An asparagine, polar among the alanines, leucines, phenylalanine and methionine that share its helix, is the most distinctive residue of this site. It belongs to the target, a HigA-family addiction module antidote protein from Acidaminococcus. The binder is a nanobody of 119 residues.

Target sequence: MSNTIVYEDGTAFHPGSYLEDLLDDWQMTPAQFAHKLGKPLETVDQLLAGEIPVDLELASKLEEATEISAAAWLNLQFMFDEKVEAHKK

Starting nanobody: ELQLVESGGGLVQAGGSLTVSCAASGDVESINVLGWSRQAPGKERELVAEIVNEELILYADTVKGRFTISRDNAKNTLYLQMNSLKPEDTAMYYCAAYTFRVYRIYRHWGQGTQVTVSG

In silico complex, binder last:
Amino acid sequence: MSNTIVYEDGTAFHPGSYLEDLLDDWQMTPAQFAHKLGKPLETVDQLLAGEIPVDLELASKLEEATEISAAAWLNLQFMFDEKVEAHKK
Amino acid sequence: ELQLVESGGGLVQAGGSLTVSCAASGDVESINVLGWSRQAPGKERELVAEIVNEELILYADTVKGRFTISRDNAKNTLYLQMNSLKPEDTAMYYCAAYTFRVYRIYRHWGQGTQVTVSG
Repeated sequence: MSNTIVYEDGTAFHPGSYLEDLLDDWQMTPAQFAHKLGKPLETVDQLLAGEIPVDLELASKLEEATEISAAAWLNLQFMFDEKVEAHKK
Repeated sequence: ELQLVESGGGLVQAGGSLTVSCAASGDVESINVLGWSRQAPGKERELVAEIVNEELILYADTVKGRFTISRDNAKNTLYLQMNSLKPEDTAMYYCAAYTFRVYRIYRHWGQGTQVTVSG
């Protein structure tokens, strides 16, 4: 699982890590969340693993499913991308 | 402690304009997203507009083209310019902030400012 990347000077958190925490708090399985989100389980699994980005369409679905705004989800993706870019291999 | 204080609400005639403001103080460095929501009597709170930075601004369909959100980072103040106001815009307008800490999302609300649009 790669929804978190640890660097010497900090950690990059993919939006999937925030979703993982929410699902744990709700005691909700990825399959149950996929139903709530209106997306295939594979999409939720990929998001939780940090393998797909949150784009505008996915952010809107996340807003409906979690009541966390689309802007917040998009900003989490932006913060992740910036941290990764700052640590180019 | 993060504090959000709205101001600028009032009574305005349909077709008029009004700007509401939200002053943020305290732990302002942790703010990542700022936005406006509103709640009309007997209705659920609805998102109006959000701003992350100058390039990421989202509006509800019901206000697109009429409302403009902006942020003055030097003053830690969020604005909502409302033009072409309609009676259905009547609501309590709330400022909201999201802060992100590790992998946790926190949402903060102000007390609200009343906007009343009369026909």

Numbering runs sequentially along each chain, with no antibody scheme applied, which makes that asparagine the target's N75. Every structure and binding outcome here is computed, and none has been measured. Each trial edits the incumbent, meaning the best design so far, and is judged against it. The first incumbent is the starting nanobody, which cannot be placed on the target with confidence.

## Trial 1: E50Q

With E50Q, affinity for the target will probably decrease. The edit replaces a carboxylate in the binder's CDR2 with a neutral amide of similar size. Neither version settles into a reliable pose, so there are no contacts to explain the drop, and E50 stays.

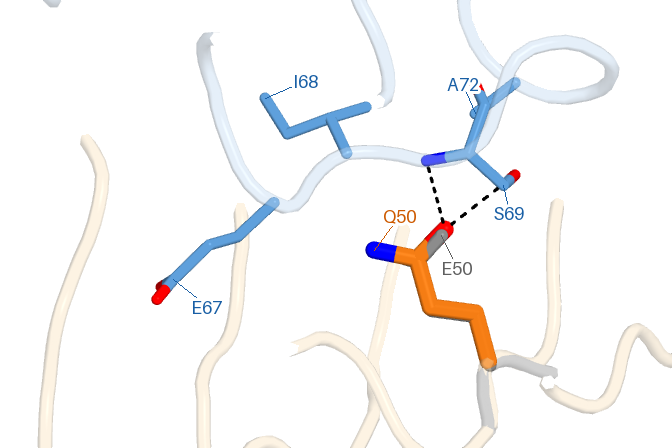
E50Q near target E67, I68, S69 and A72, with the old binder laid onto the new pose, the old side chain gray, the new one orange and target residues blue. These views use one predicted model apiece and draw its polar contacts as dashes; some don't hold up in repeat predictions, and the text doesn't count them.

## Trial 2: I105V

I105V, applied to the starting design, yields a binder predicted to be looser. Valine keeps the beta branch of this CDR3 residue but is a carbon shorter. The placement remains uncertain, so the loss cannot be traced to any part of the target, and the edit is dropped.

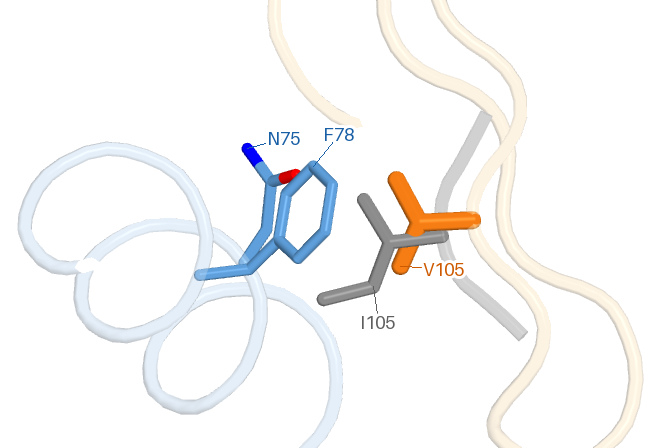
I105V near target N75 and F78, with the old binder laid onto the new pose.

## Trial 3: F100M

In the modelled complex, F100M is an affinity-reducing change. An aromatic ring in CDR3 gives way to a flexible thioether chain. Again no dependable pose emerges to show why this matters, and the starting design remains the incumbent.

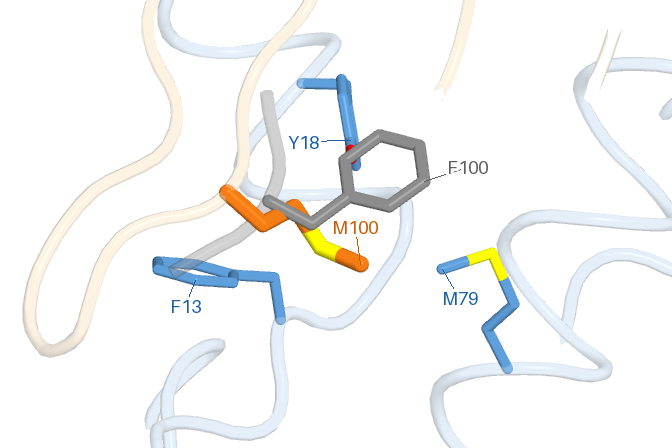
F100M near target F13, Y18 and M79, with the old binder laid onto the new pose.

## Trial 4: R104K

When you put R104K into the binder, predicted affinity rises, and the edit is carried forward. The complex now has a well-defined pose, in which K104 of CDR3 lies against target D21 and forms salt bridges with D21 and D25. These aspartates sit about a helical turn apart, within reach of a single amine. Arginine is also positive, so the advantage may come from lysine's smaller tip, though there are no trustworthy R104 contacts to compare.

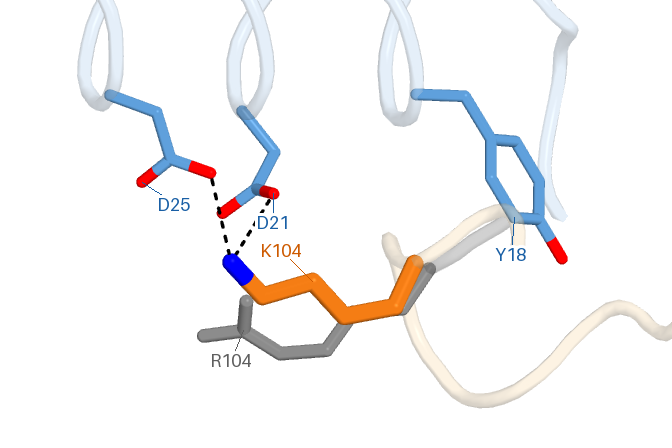
R104K beside target Y18, D21 and D25.

## Trial 5: I105L

With I105L, affinity is expected to fall sharply. In the incumbent, binder I105 nestles against target Y18, I68 and L76, a hydrophobic patch assembled from distant parts of the sequence. With leucine, the pose becomes uncertain again. The side chains are isomers, which suggests that the position of the branch matters here. I105 is retained.

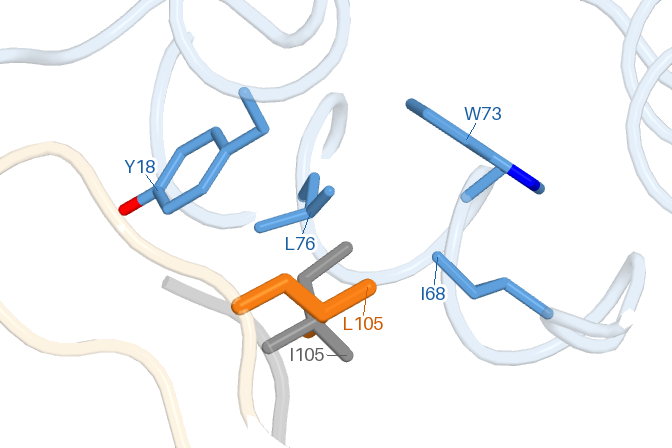
I105L among target Y18, I68, W73 and L76.

## Trial 6: I105W

I105W, applied to the incumbent, yields a far looser binder in the prediction. Where isoleucine meets target Y18, I68 and L76, the bulky indole probably lacks room, and the variant finds no convincing placement. Valine, leucine and tryptophan all trail isoleucine, so this patch seems to select for both size and shape.

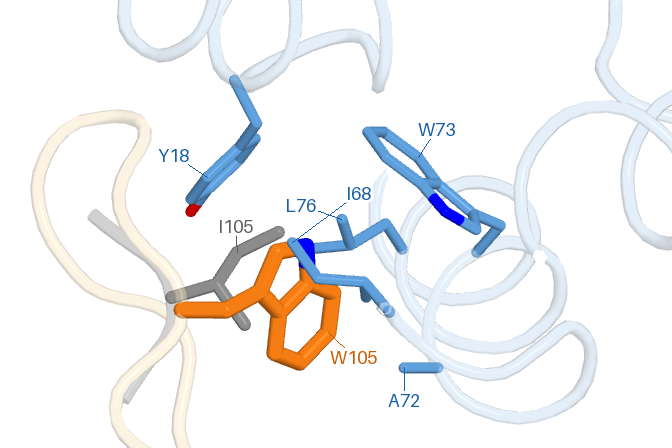
I105W laid onto the earlier design's pose, among target Y18, I68, A72, W73 and L76.

## Trial 7: E50S

For the binder in complex with the target, E50S is computed to be a strongly affinity-reducing change. Binder E50 hydrogen-bonds to target S69, a loop residue just ahead of a helix, and rests against A71 in that helix. The serine variant cannot be positioned reliably. Serine can hydrogen-bond too, but it is uncharged and may be too short to span the gap.

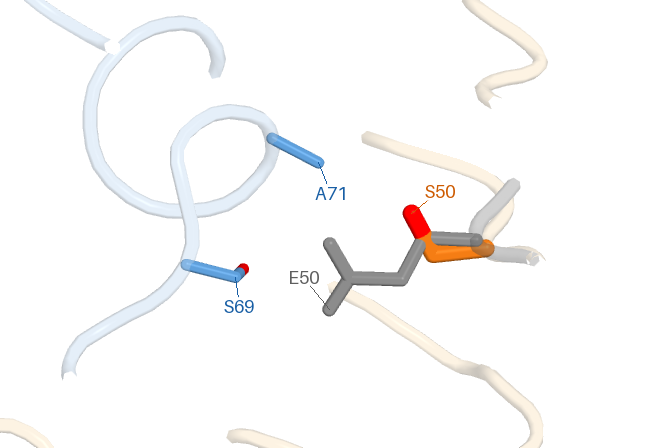
E50S laid onto the earlier design's pose, beside target S69 and A71.

## Trial 8: E50Q

If E50Q is made in the present incumbent, affinity will probably decrease steeply. The E50 contacts with target S69 and A71 give way to an unresolved pose. Glutamine has glutamate's reach, so length alone does not seem sufficient. A plausible reading of all the edits here is that the carboxylate matters, since the amino end of a helix generally favors nearby negative charge. E50 is kept.

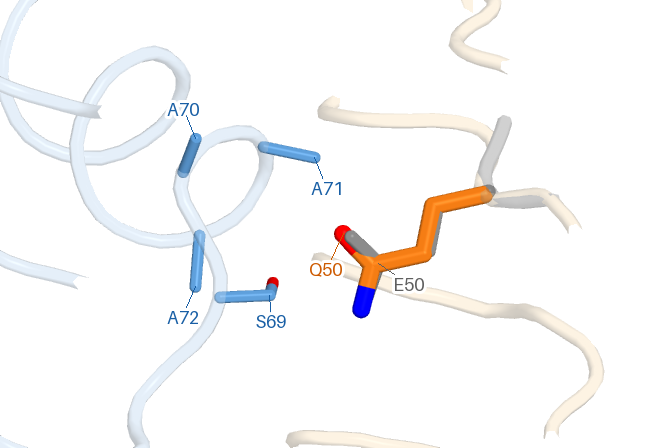
E50Q laid onto the earlier design's pose, beside target S69, A70, A71 and A72.

## Trial 9: V52T

When you put V52T into the binder, modelled affinity rises greatly, making this variant the incumbent. Valine and threonine in this CDR2 position each lie against target N75, and the contact changes occur elsewhere. Binder E54 gains a hydrogen bond to N75 and leans on target F78, while binder R107 loses its hydrogen bond to the backbone of target E67.

Threonine keeps valine's shape but exchanges a methyl for a hydroxyl. That may suit the polar amide of N75 and let the loop settle more favorably. Notice how an edit can leave its own partner unchanged while altering what its neighbors do.

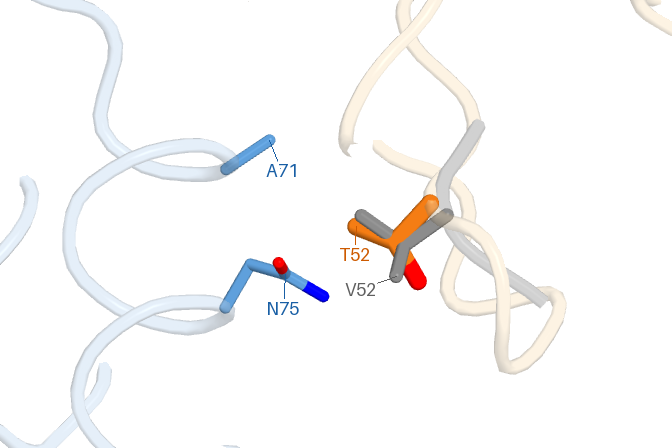
V52T beside target A71 and N75.

## Trial 10: L58F/Y98F

L58F/Y98F, applied to this binder, is predicted to loosen it greatly. In CDR2, L58 touches target A70 and A71, whereas F58 touches A71 and L74. In CDR3, F98 preserves the ring's contacts with target I68, S69 and A72 but lacks tyrosine's hydrogen bond to the S69 backbone.

Nearby, binder T52 and N53 take over from E54 in hydrogen-bonding to target N75, and binder V33 parts from A71 and N75. Either the missing hydroxyl or the added bulk at position 58 could be responsible, and the trial does not separate them. Neither edit is kept.

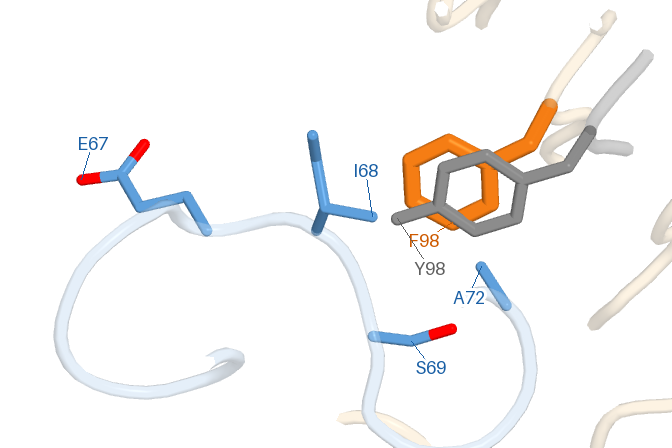
Y98F beside target E67, I68, S69 and A72.

## Trial 11: N32L

In the predicted complex, N32L is a strongly affinity-reducing change. N32 in CDR1 only grazes target N75 and M79, while leucine presses against A72 and L76. That looks attractive in isolation, and binder T52 also gains contact with target A71. However, binder Y98 leaves A72, V33 leaves N75, and hydrogen bonding to N75 again shifts from E54 to T52 and N53. Leucine may be making room for itself at the expense of better interactions, and N32 stays.

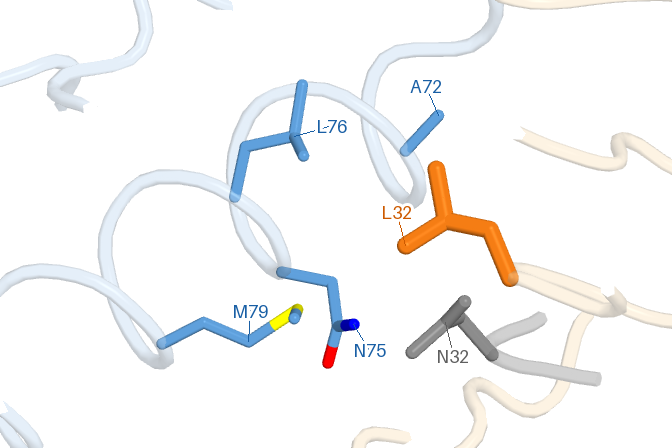
N32L beside target A72, N75, L76 and M79.

## Trial 12: K104Q

With K104Q, affinity will probably stay about where it is. Lysine's salt bridges to target D21 and D25 are replaced by a glutamine hydrogen bond to D21. Elsewhere, binder Y103 gains a hydrogen bond to target T4, and R107 regains its bond to the target's E67 backbone. These may offset the lost charge pairing, so a positive residue here appears dispensable. With no clear gain, the incumbent keeps K104.

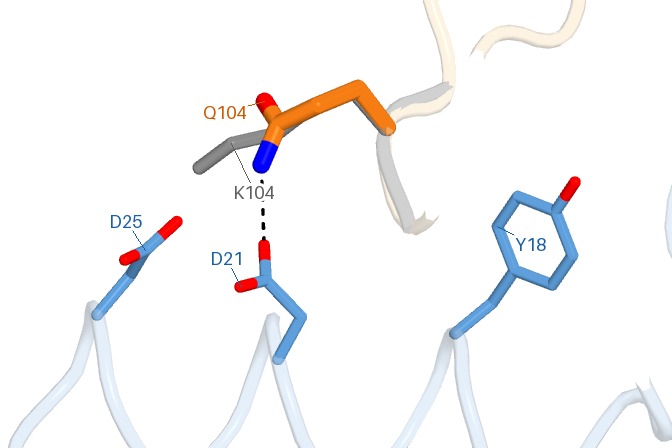
K104Q beside target Y18, D21 and D25.

## Trial 13: Y103P

When you put Y103P into the binder, computed affinity rises, and the edit joins the incumbent. Tyrosine in this CDR3 position touches target S17 and D21. Proline holds on to D21 alone, but its binder neighbor V102 now reaches target Y18. Because proline restricts the backbone, it may steady the loop in a shape that presents the adjacent side chains well.

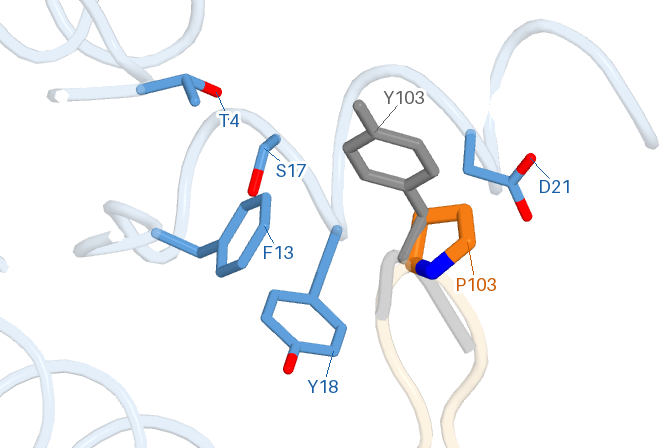
Y103P among target T4, F13, S17, Y18 and D21.

## Trial 14: K104H

K104H, applied to the new incumbent, yields what is expected to be a looser binder. Histidine hydrogen-bonds to target D21 but gives up lysine's salt bridges to D21 and D25. Glutamine makes a similar trade without penalty, so lost charge is an incomplete explanation. The stiffer ring may fit less well, and no compensating bonds appear elsewhere this time. K104 remains.

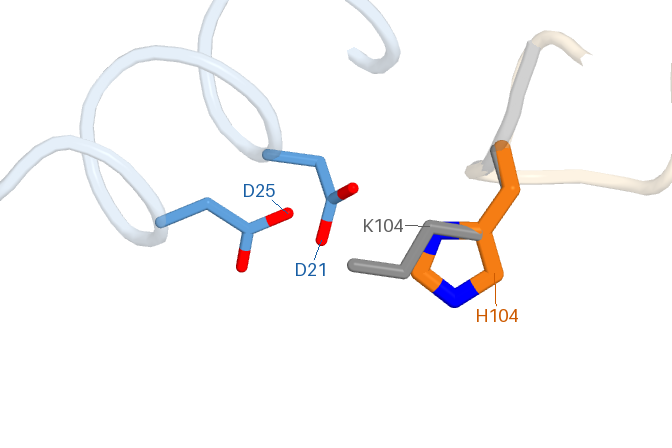
K104H beside target D21 and D25.

## Trial 15: V102F/K104R

For the modelled complex, V102F/K104R is roughly affinity-neutral. Binder F102 keeps valine's contacts with target F13 and Y18 and adds S17. R104 keeps the salt bridges to target D21 and D25 but loses lysine's close fit against D21. Since arginine trails lysine in trial 4, a gain and a loss might cancel, or both edits might matter little in this setting. The incumbent is unchanged.

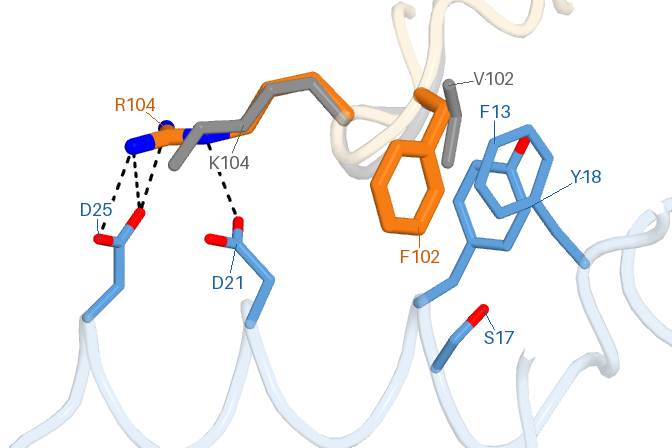
V102F/K104R among target F13, S17, Y18, D21 and D25.

## Trial 16: E54Y/V102A

With E54Y/V102A, affinity for the target will probably increase, and both edits are carried forward. Binder E54 hydrogen-bonds to target N75 and touches F78. Y54 instead lies along N75, F78, M79 and E82, hydrogen-bonding to E82. In CDR3, A102 still meets target F13 and Y18, as valine does.

Tyrosine plausibly suits this helix face, covering hydrophobic surface and removing a negative charge from the vicinity of E82. Neither edit is tested alone, however, so the credit belongs to the pair.

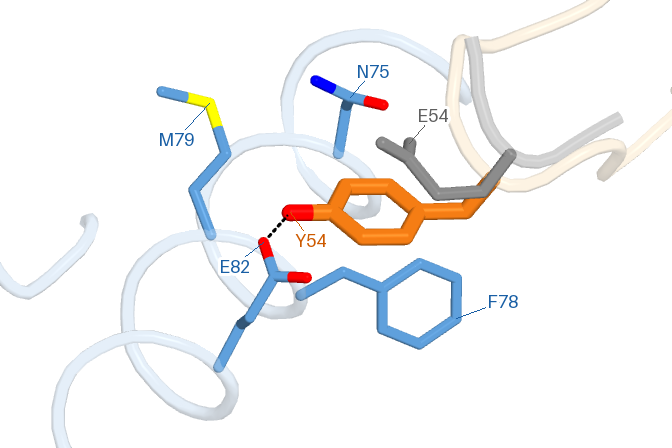
E54Y beside target N75, F78, M79 and E82.

## The final design

The best design of the series carries V52T/E54Y/V102A/Y103P/R104K and is predicted to bind far better than the start, with a confidently modelled interface.

Final sequence: ELQLVESGGGLVQAGGSLTVSCAASGDVESINVLGWSRQAPGKERELVAEITNYELILYADTVKGRFTISRDNAKNTLYLQMNSLKPEDTAMYYCAAYTFRAPKIYRHWGQGTQVTVSG

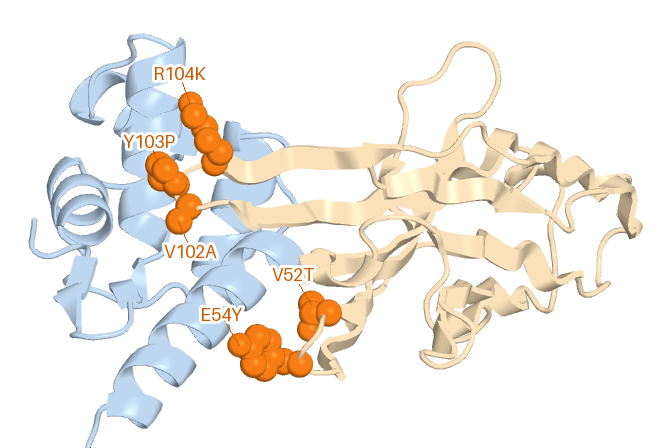
The whole final complex, with the target pale blue, the binder pale orange and the side chains that differ from the start shown as orange spheres.

## What the target wants

Around target I68 to A72, the predictions favor a carboxylate at binder position 50 and a tyrosine at 98, each hydrogen-bonding to S69, with leucine at 58 alongside. Isoleucine at binder 105 is the preferred fit against target Y18 and I68. Farther along the helix, they favor a small polar threonine at 52 beside target N75 and an aromatic F100 against A72, N75, L76 and M79. Binder V33 and L56 add hydrophobic cover, and Y54, favored together with A102, extends the interface to target E82.

On the side formed by target F13, Y18, D21 and D25, the predictions accommodate nonpolar residues of several sizes at binder 102, prefer proline to tyrosine at 103, and accept lysine or glutamine at 104. They argue against reshaping I105, neutralizing E50, combining L58F with Y98F, and placing leucine at 32, methionine at 100 or histidine at 104.